Mutations in a Minibinder Against Archaeal Gar1

The target was Gar1, an archaeal H/ACA RNA-protein complex protein.

Target sequence: MQFLGNVQEVTVDGKLVVRATFTPKPRDRVWDNRKKLIGYIVRIFGPVDSPYVTVEPTGDTSLLSVAGRQVYIDGVDDHGKTKGRGRGDNPLPGMQQRTSSQGL

Starting binder sequence: SPKSEKELFEEFVKELKKYLEKEGKSSDDVSLIEHEDYGYMIKINGKLYHLDLDENGAVILYSDNYVYILKDNKFKVEKQ

Predicted structure:
């Protein structure tokens, strides 16, 4: 598993907002640290190397206790790379494995 | 009149360039990029960002320090 980030908040329509440490694939499964399915990626915005993501939670995800929770993407763990095909290995054009750059 | 998604993002790039020039900042390395999986992105001085288009037709860029918003032909900058 690859660390995505912490749940920052729950929106009024019941979605989770995570400030992520990398850009996940659209519709990736999102897990907690005990390998419980939390939900799925539905929206990605902001800087590519540290995006905001919106997660559609599963019906069993407790929205009252989810804020601050560490969440993860299912994929190749040891290198955190988006090489090859599958979860977490969809490299962006010409900028695989994004690093931070200048801001505006 | 209705604009395509691409036309909205191109207008956003134009407005962002105007804003950067007005602020005395470089606008020379600002470009729109289309990605097969992530849709439209913007590259600004070597850094990539996902662009957002909401249900109300607003184009939104969340940068490191600012949020840039184009809605109803009005361009707006808010500190993050």
């Amino acid at each position: 598993m690859q660390f995505l980030g912490n749940v920052q908040e729950v929106t009024v329509d019941g979605k989770l907002v995570v400030r992520a440490t990398f850009t996940p694939k659209p519709r990736d499964r999102v897990w907690d640290n005990r390998k419980k399915l939390i939900g799925y990626i539905v929206r990605i915005f902001g800087p590519v190397d540290s995006p905001y993501v919106t997660v559609e939670p599963t019906g069993d995800t407790s929205l009252l206790s989810v804020a601050g929770r560490q969440v993860y993407i299912d994929g190749v763990d040891d290198h955190g790379k988006t090489k090859g095909r599958g979860r977490g290995d969809n490299p962006l054009p010409g900028m695989q494995q994004r690093t931070s750059s200048q801001g505006l | 009149s209705p604009k395509s998604e691409k036309e909205l993002f191109e207008e956003f790039v134009k407005e962002l360039k105007k804003y950067l020039e007005k602020e005395g900042k470089s606008s020379d390395d600002v470009s729109l990029i289309e990605h097969e999986d992530y849709g439209y992105m913007i590259k600004i001085n070597g850094k990539l960002y996902h662009l957002d288009l909401d249900e109300n037709g607003a184009v939104i860029l969340y940068s490191d320090n600012y949020v840039y918003i184009l809605k109803d032909n009005k361009f707006k900058v808010e500190k993050q």

Binding was never measured, and all structures and outcomes described here are computed predictions.

The first variant combined the binder loop mutations Y38F and N45G, and its complex was predicted to be far looser than that of the starting design. Y38 had rested against target T23, P26, I44 and L92 and hydrogen-bonded to the backbone of target P24, whereas N45 had no steady contact. The variant could not be placed reliably. Phenylalanine lacks the hydroxyl for that bond, but the flexibility of glycine may also have mattered.

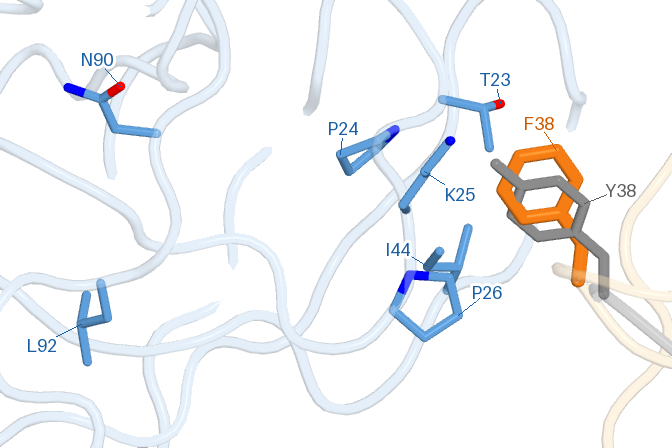
Y38F near target T23, P24, P26, I44 and L92, with the old side chain gray, the new one orange and target residues blue. Here and below, any dashes link polar atoms that lie close in one sampled model; the text counts only contacts that most of the models share.

With Y38F and Y49F adopted together, the binder was predicted to bind far more loosely. Binder Y49, in the third strand, had lain against target G46 and P47, and again no dependable arrangement emerged. The shared mutation pointed to the Y38 hydroxyl, although neither variant isolated it.

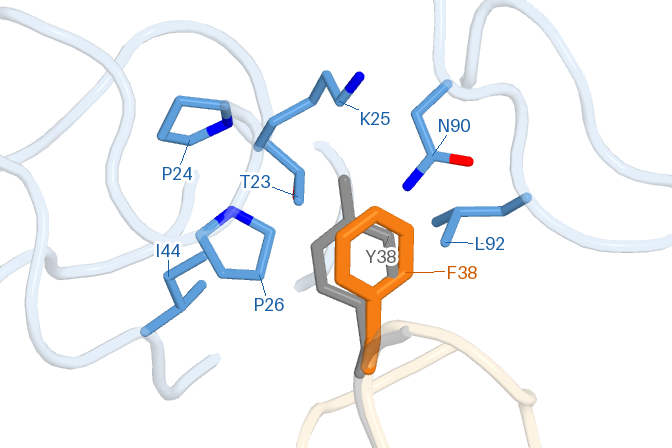
Y38F near target T23, P24, P26, I44 and L92, with the variant laid onto the earlier design's pose.

The predicted change in binding for L48Q with Q80N was a decrease. In the third strand, binder Q48 kept its backbone hydrogen bond and packing with target V48 but lost target M95. At the C-terminus, the shorter N80 only grazed target Y52, to which Q80 had hydrogen-bonded. The binder also shifted, so the cause could not be assigned to either mutation.

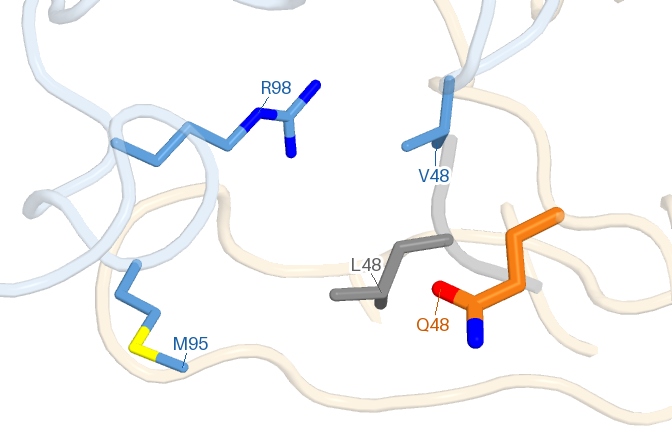
L48Q beside target V48, M95 and R98.

The complex bearing I44V was likely about as tight as the starting one. Valine, one carbon smaller, still met target L104 from the binder's second strand. The binder shifted, gaining contacts with target G103 and L104 elsewhere, with no clear net benefit. The starting sequence remained the best design so far.

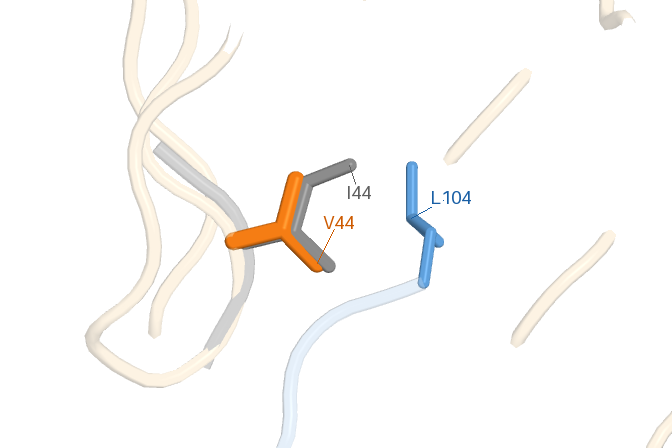
I44V beside target L104.

Once K47M and D64Y were introduced, the binder was expected to bind far more loosely. Both original residues had only brushed the target around P47. Binder M47 now lay against target G46 and P47, while Y64 hydrogen-bonded to target E9 and touched V17 and F45. These contacts belonged to a different binding pose, so they were not simply additions to the old interface.

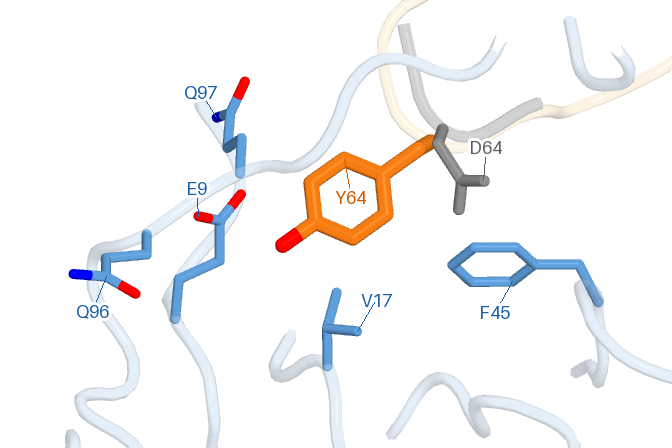
D64Y near target E9, V17 and F45, with the old binder laid onto the new pose.

For H50L, the computed change in binding was an increase. Histidine in this binder loop had hydrogen-bonded to target T23 and nestled against I44, F45 and V48. Leucine gave up that bond but kept the packing and a backbone hydrogen bond with target G46. This greasy patch probably suited a nonpolar side chain better than a polar ring that is costly to strip of water. H50L was carried forward.

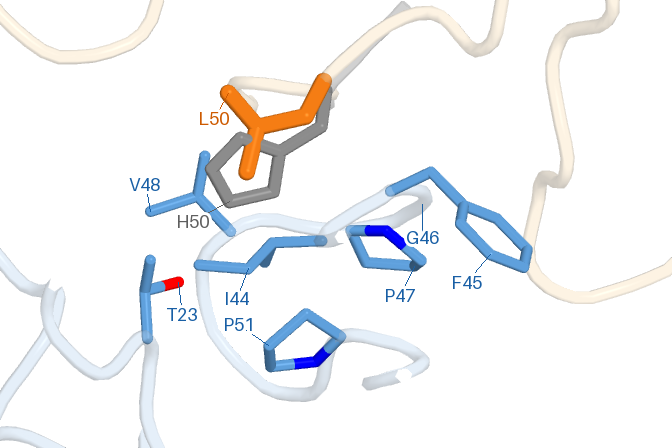
H50L among target T23, I44, F45, G46 and V48.

The complex with G39P and I44V added was likely tighter than with the best design so far. Binder position 39 made no steady contact before or after, and V44 still touched target L104. Elsewhere, binder L61 reached target L104 and binder D64 formed a salt bridge with target R19. Since I44V had earlier been neutral, proline may have helped by stiffening its loop, but it was not tested alone. Both mutations were kept.

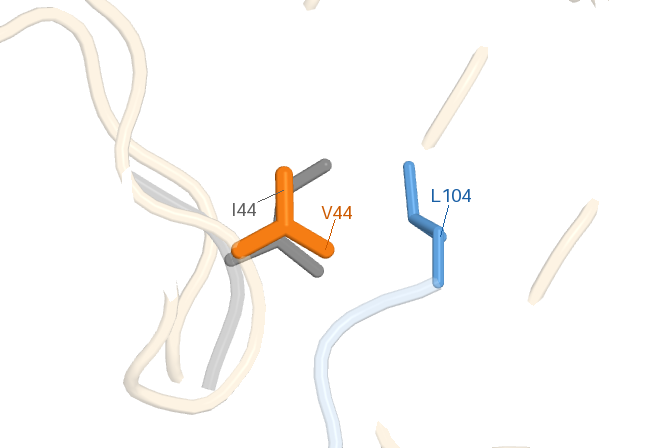
I44V next to target L104.

With L50G in place, the binder was predicted to bind far more loosely. Glycine removed the side chain that had covered target I44, F45 and V48, and no reliable complex was found. Backbone hydrogen bonding to target G46 apparently could not suffice without nonpolar bulk to support it.

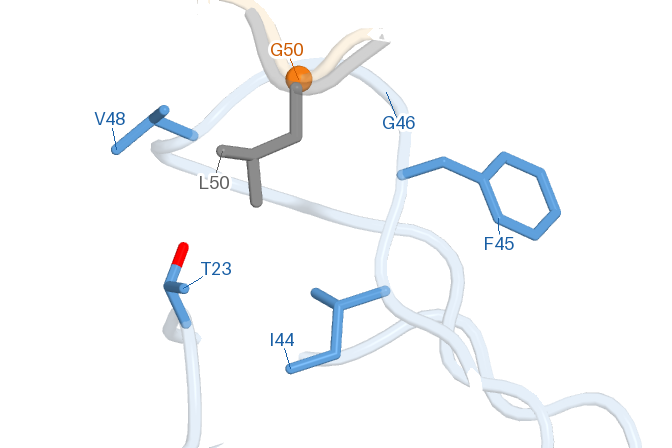
L50G near target I44, F45, G46 and V48, with the variant laid onto the earlier design's pose.

The modelled effect of L51P with Q80N was an increase in binding. Binder L51 had scarcely reached target I44 and F45, and proline made no steady contact. This time N80 preserved the hydrogen bond to target Y52. Binder Y38 picked up packing with target I44, and binder V44 with target G103. Proline might have steadied the loop beside L50, though the two mutations' contributions could not be separated. This variant became the best design so far.

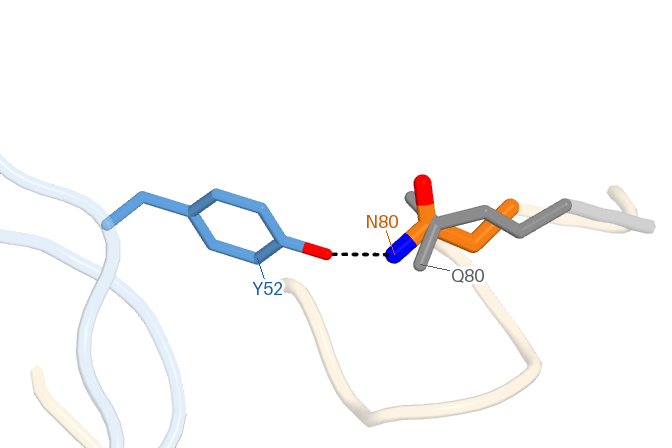
Q80N beside target Y52.

The complex bearing Y38I was likely looser than with the best design so far. Isoleucine kept only target L92, losing T23, P26, I44 and the hydrogen bond to the P24 backbone. Neighboring binder D37 also lost its salt bridge with target K25. The site seemed to need tyrosine's reach and polar tip, beyond mere hydrophobicity.

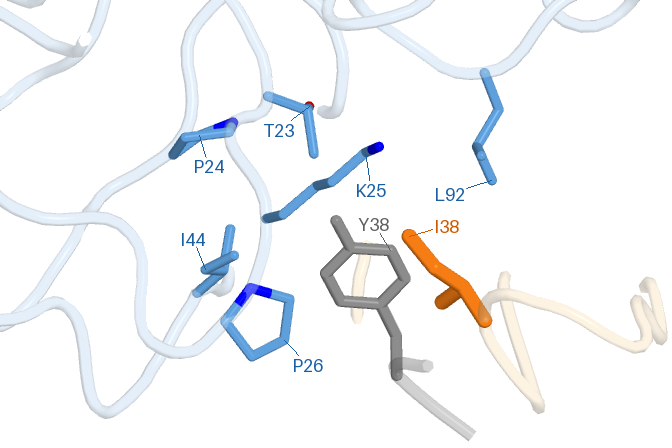
Y38I near target T23, P24, P26, I44 and L92.

After L48K, the binder was expected to bind about as before. Lysine retained both the backbone hydrogen bond and the packing with target V48. A main-chain bond does not require a particular side chain, which may explain why even a charge was tolerated.

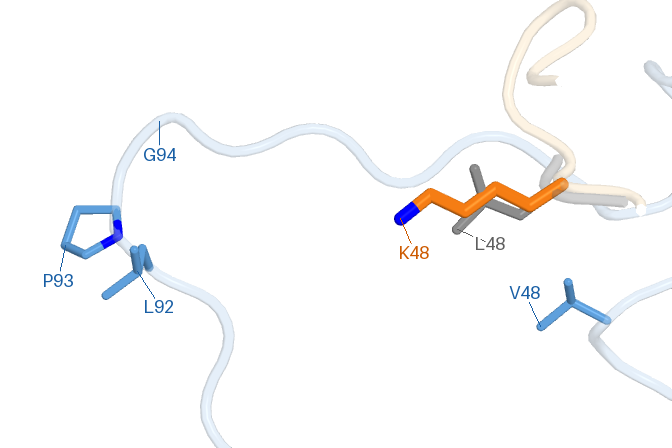
L48K near target V48, L92, P93 and G94.

The predicted change for D37E with K79P was essentially none. In the binder loop, the longer E37 lay against target P26 instead of forming a salt bridge with K25. Position 79, in the last strand, had no steady contact in either form. The salt bridge therefore appeared dispensable, unless proline offset its loss.

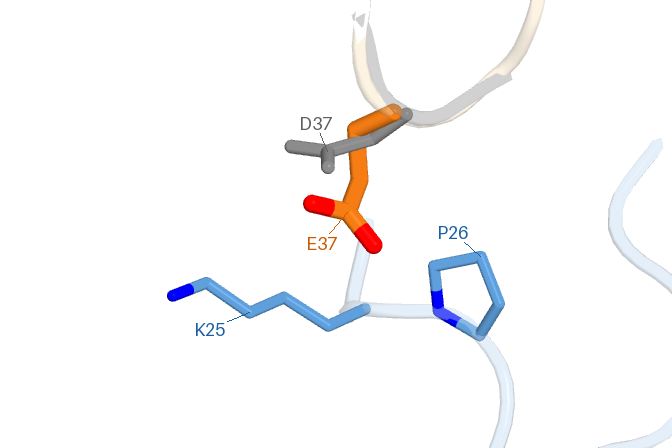
D37E beside target K25 and P26.

The complex bearing L48N was likely no different in strength from that of the best design so far. The small, polar asparagine maintained the same hydrogen bond and packing with target V48, again suggesting that the backbone mattered most here.

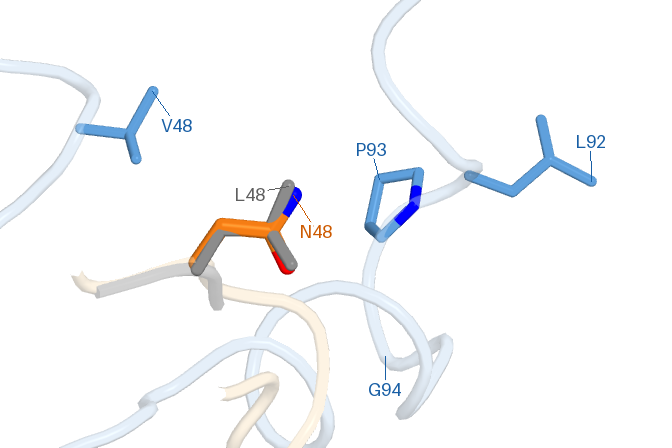
L48N near target V48, L92, P93 and G94.

With L50I and N80A together, the binder was predicted to bind much as it had. Isoleucine preserved the contacts with target I44, F45, G46 and V48, while alanine lost the hydrogen bond to target Y52. Another aliphatic residue of the same size seemed to serve at position 50, and the terminal bond seemed to add little. None of these neutral variants was retained.

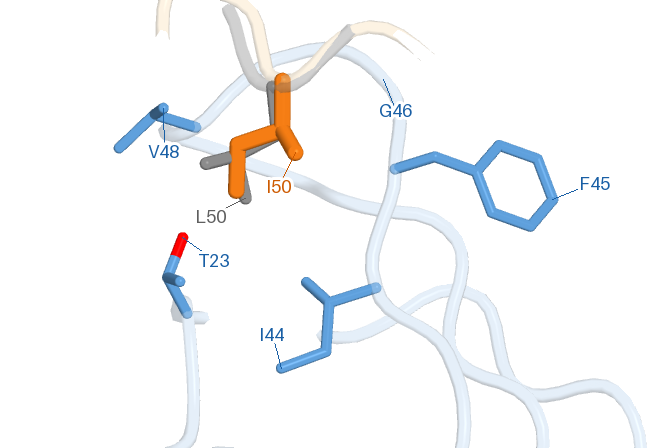
L50I among target T23, I44, F45, G46 and V48.

For L16D with L48Q, the computed change in binding was a large decrease. Binder L16, in the first helix, had touched target L104, and L48 had paired with target V48. The variant had no trustworthy pose. Since position 48 had accepted other polar residues, the likelier cause was aspartate's charge at a nonpolar site, perhaps disturbing the binder's own fold. However, L48Q had appeared in a weaker variant before and could not be excluded.

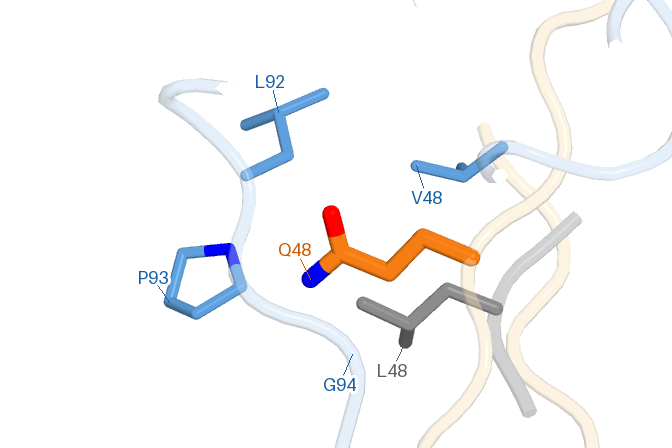
L48Q near target V48, L92, P93 and G94, with the variant laid onto the earlier design's pose.

The complex bearing L20R and L48I was likely looser than with the best design so far. In the first helix, binder R20 pressed against target L104, which leucine had only skimmed. Binder I48 kept its interactions with target V48 and added P93 and G94. Elsewhere, binder Y66 and Y68 gained contacts with the target's C-terminus, while D37 lost packing with target K25, and V44 and K47 lost target G103. These exchanges did not clearly explain the decline.

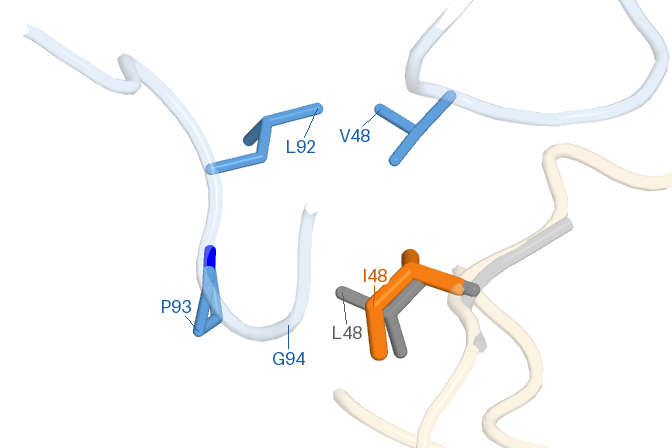
L48I near target V48, L92, P93 and G94.

The best design overall carried G39P, I44V, H50L, L51P and Q80N. It had a confidently modelled interface and was predicted to bind far more tightly than the starting design.

Final binder sequence: SPKSEKELFEEFVKELKKYLEKEGKSSDDVSLIEHEDYPYMIKVNGKLYLPDLDENGAVILYSDNYVYILKDNKFKVEKN

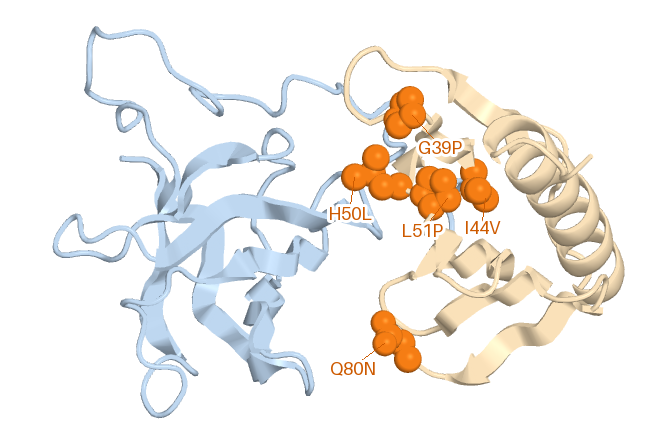
The whole final complex, with the target pale blue, the binder pale orange and side chains that differ from the start as orange spheres.

For this target, the predictions favored leucine or isoleucine at binder position 50, covering target I44, F45 and V48, and tyrosine at 38, reaching the backbone of target P24. Backbone hydrogen bonds from binder 48 and 50 to target V48 and G46 ran through the center of the interface, with position 48 accepting leucine, lysine or asparagine. Binder L16, V44, Y49, L61 and Y68 offered nonpolar surfaces to target L104, and prolines at 39 and 51 accompanied gains without steady contacts of their own.

Binder D52 and D64 paired with target R43 and R19, and binder Y62 lay against target F45 and Y52, although none was tested alone. The polar contacts at binder 37 and 80 appeared optional. The predictions argued against glycine at 50, against replacing Y38 and, less certainly, against a charge at 16 or 20 or the pairing of K47M with D64Y.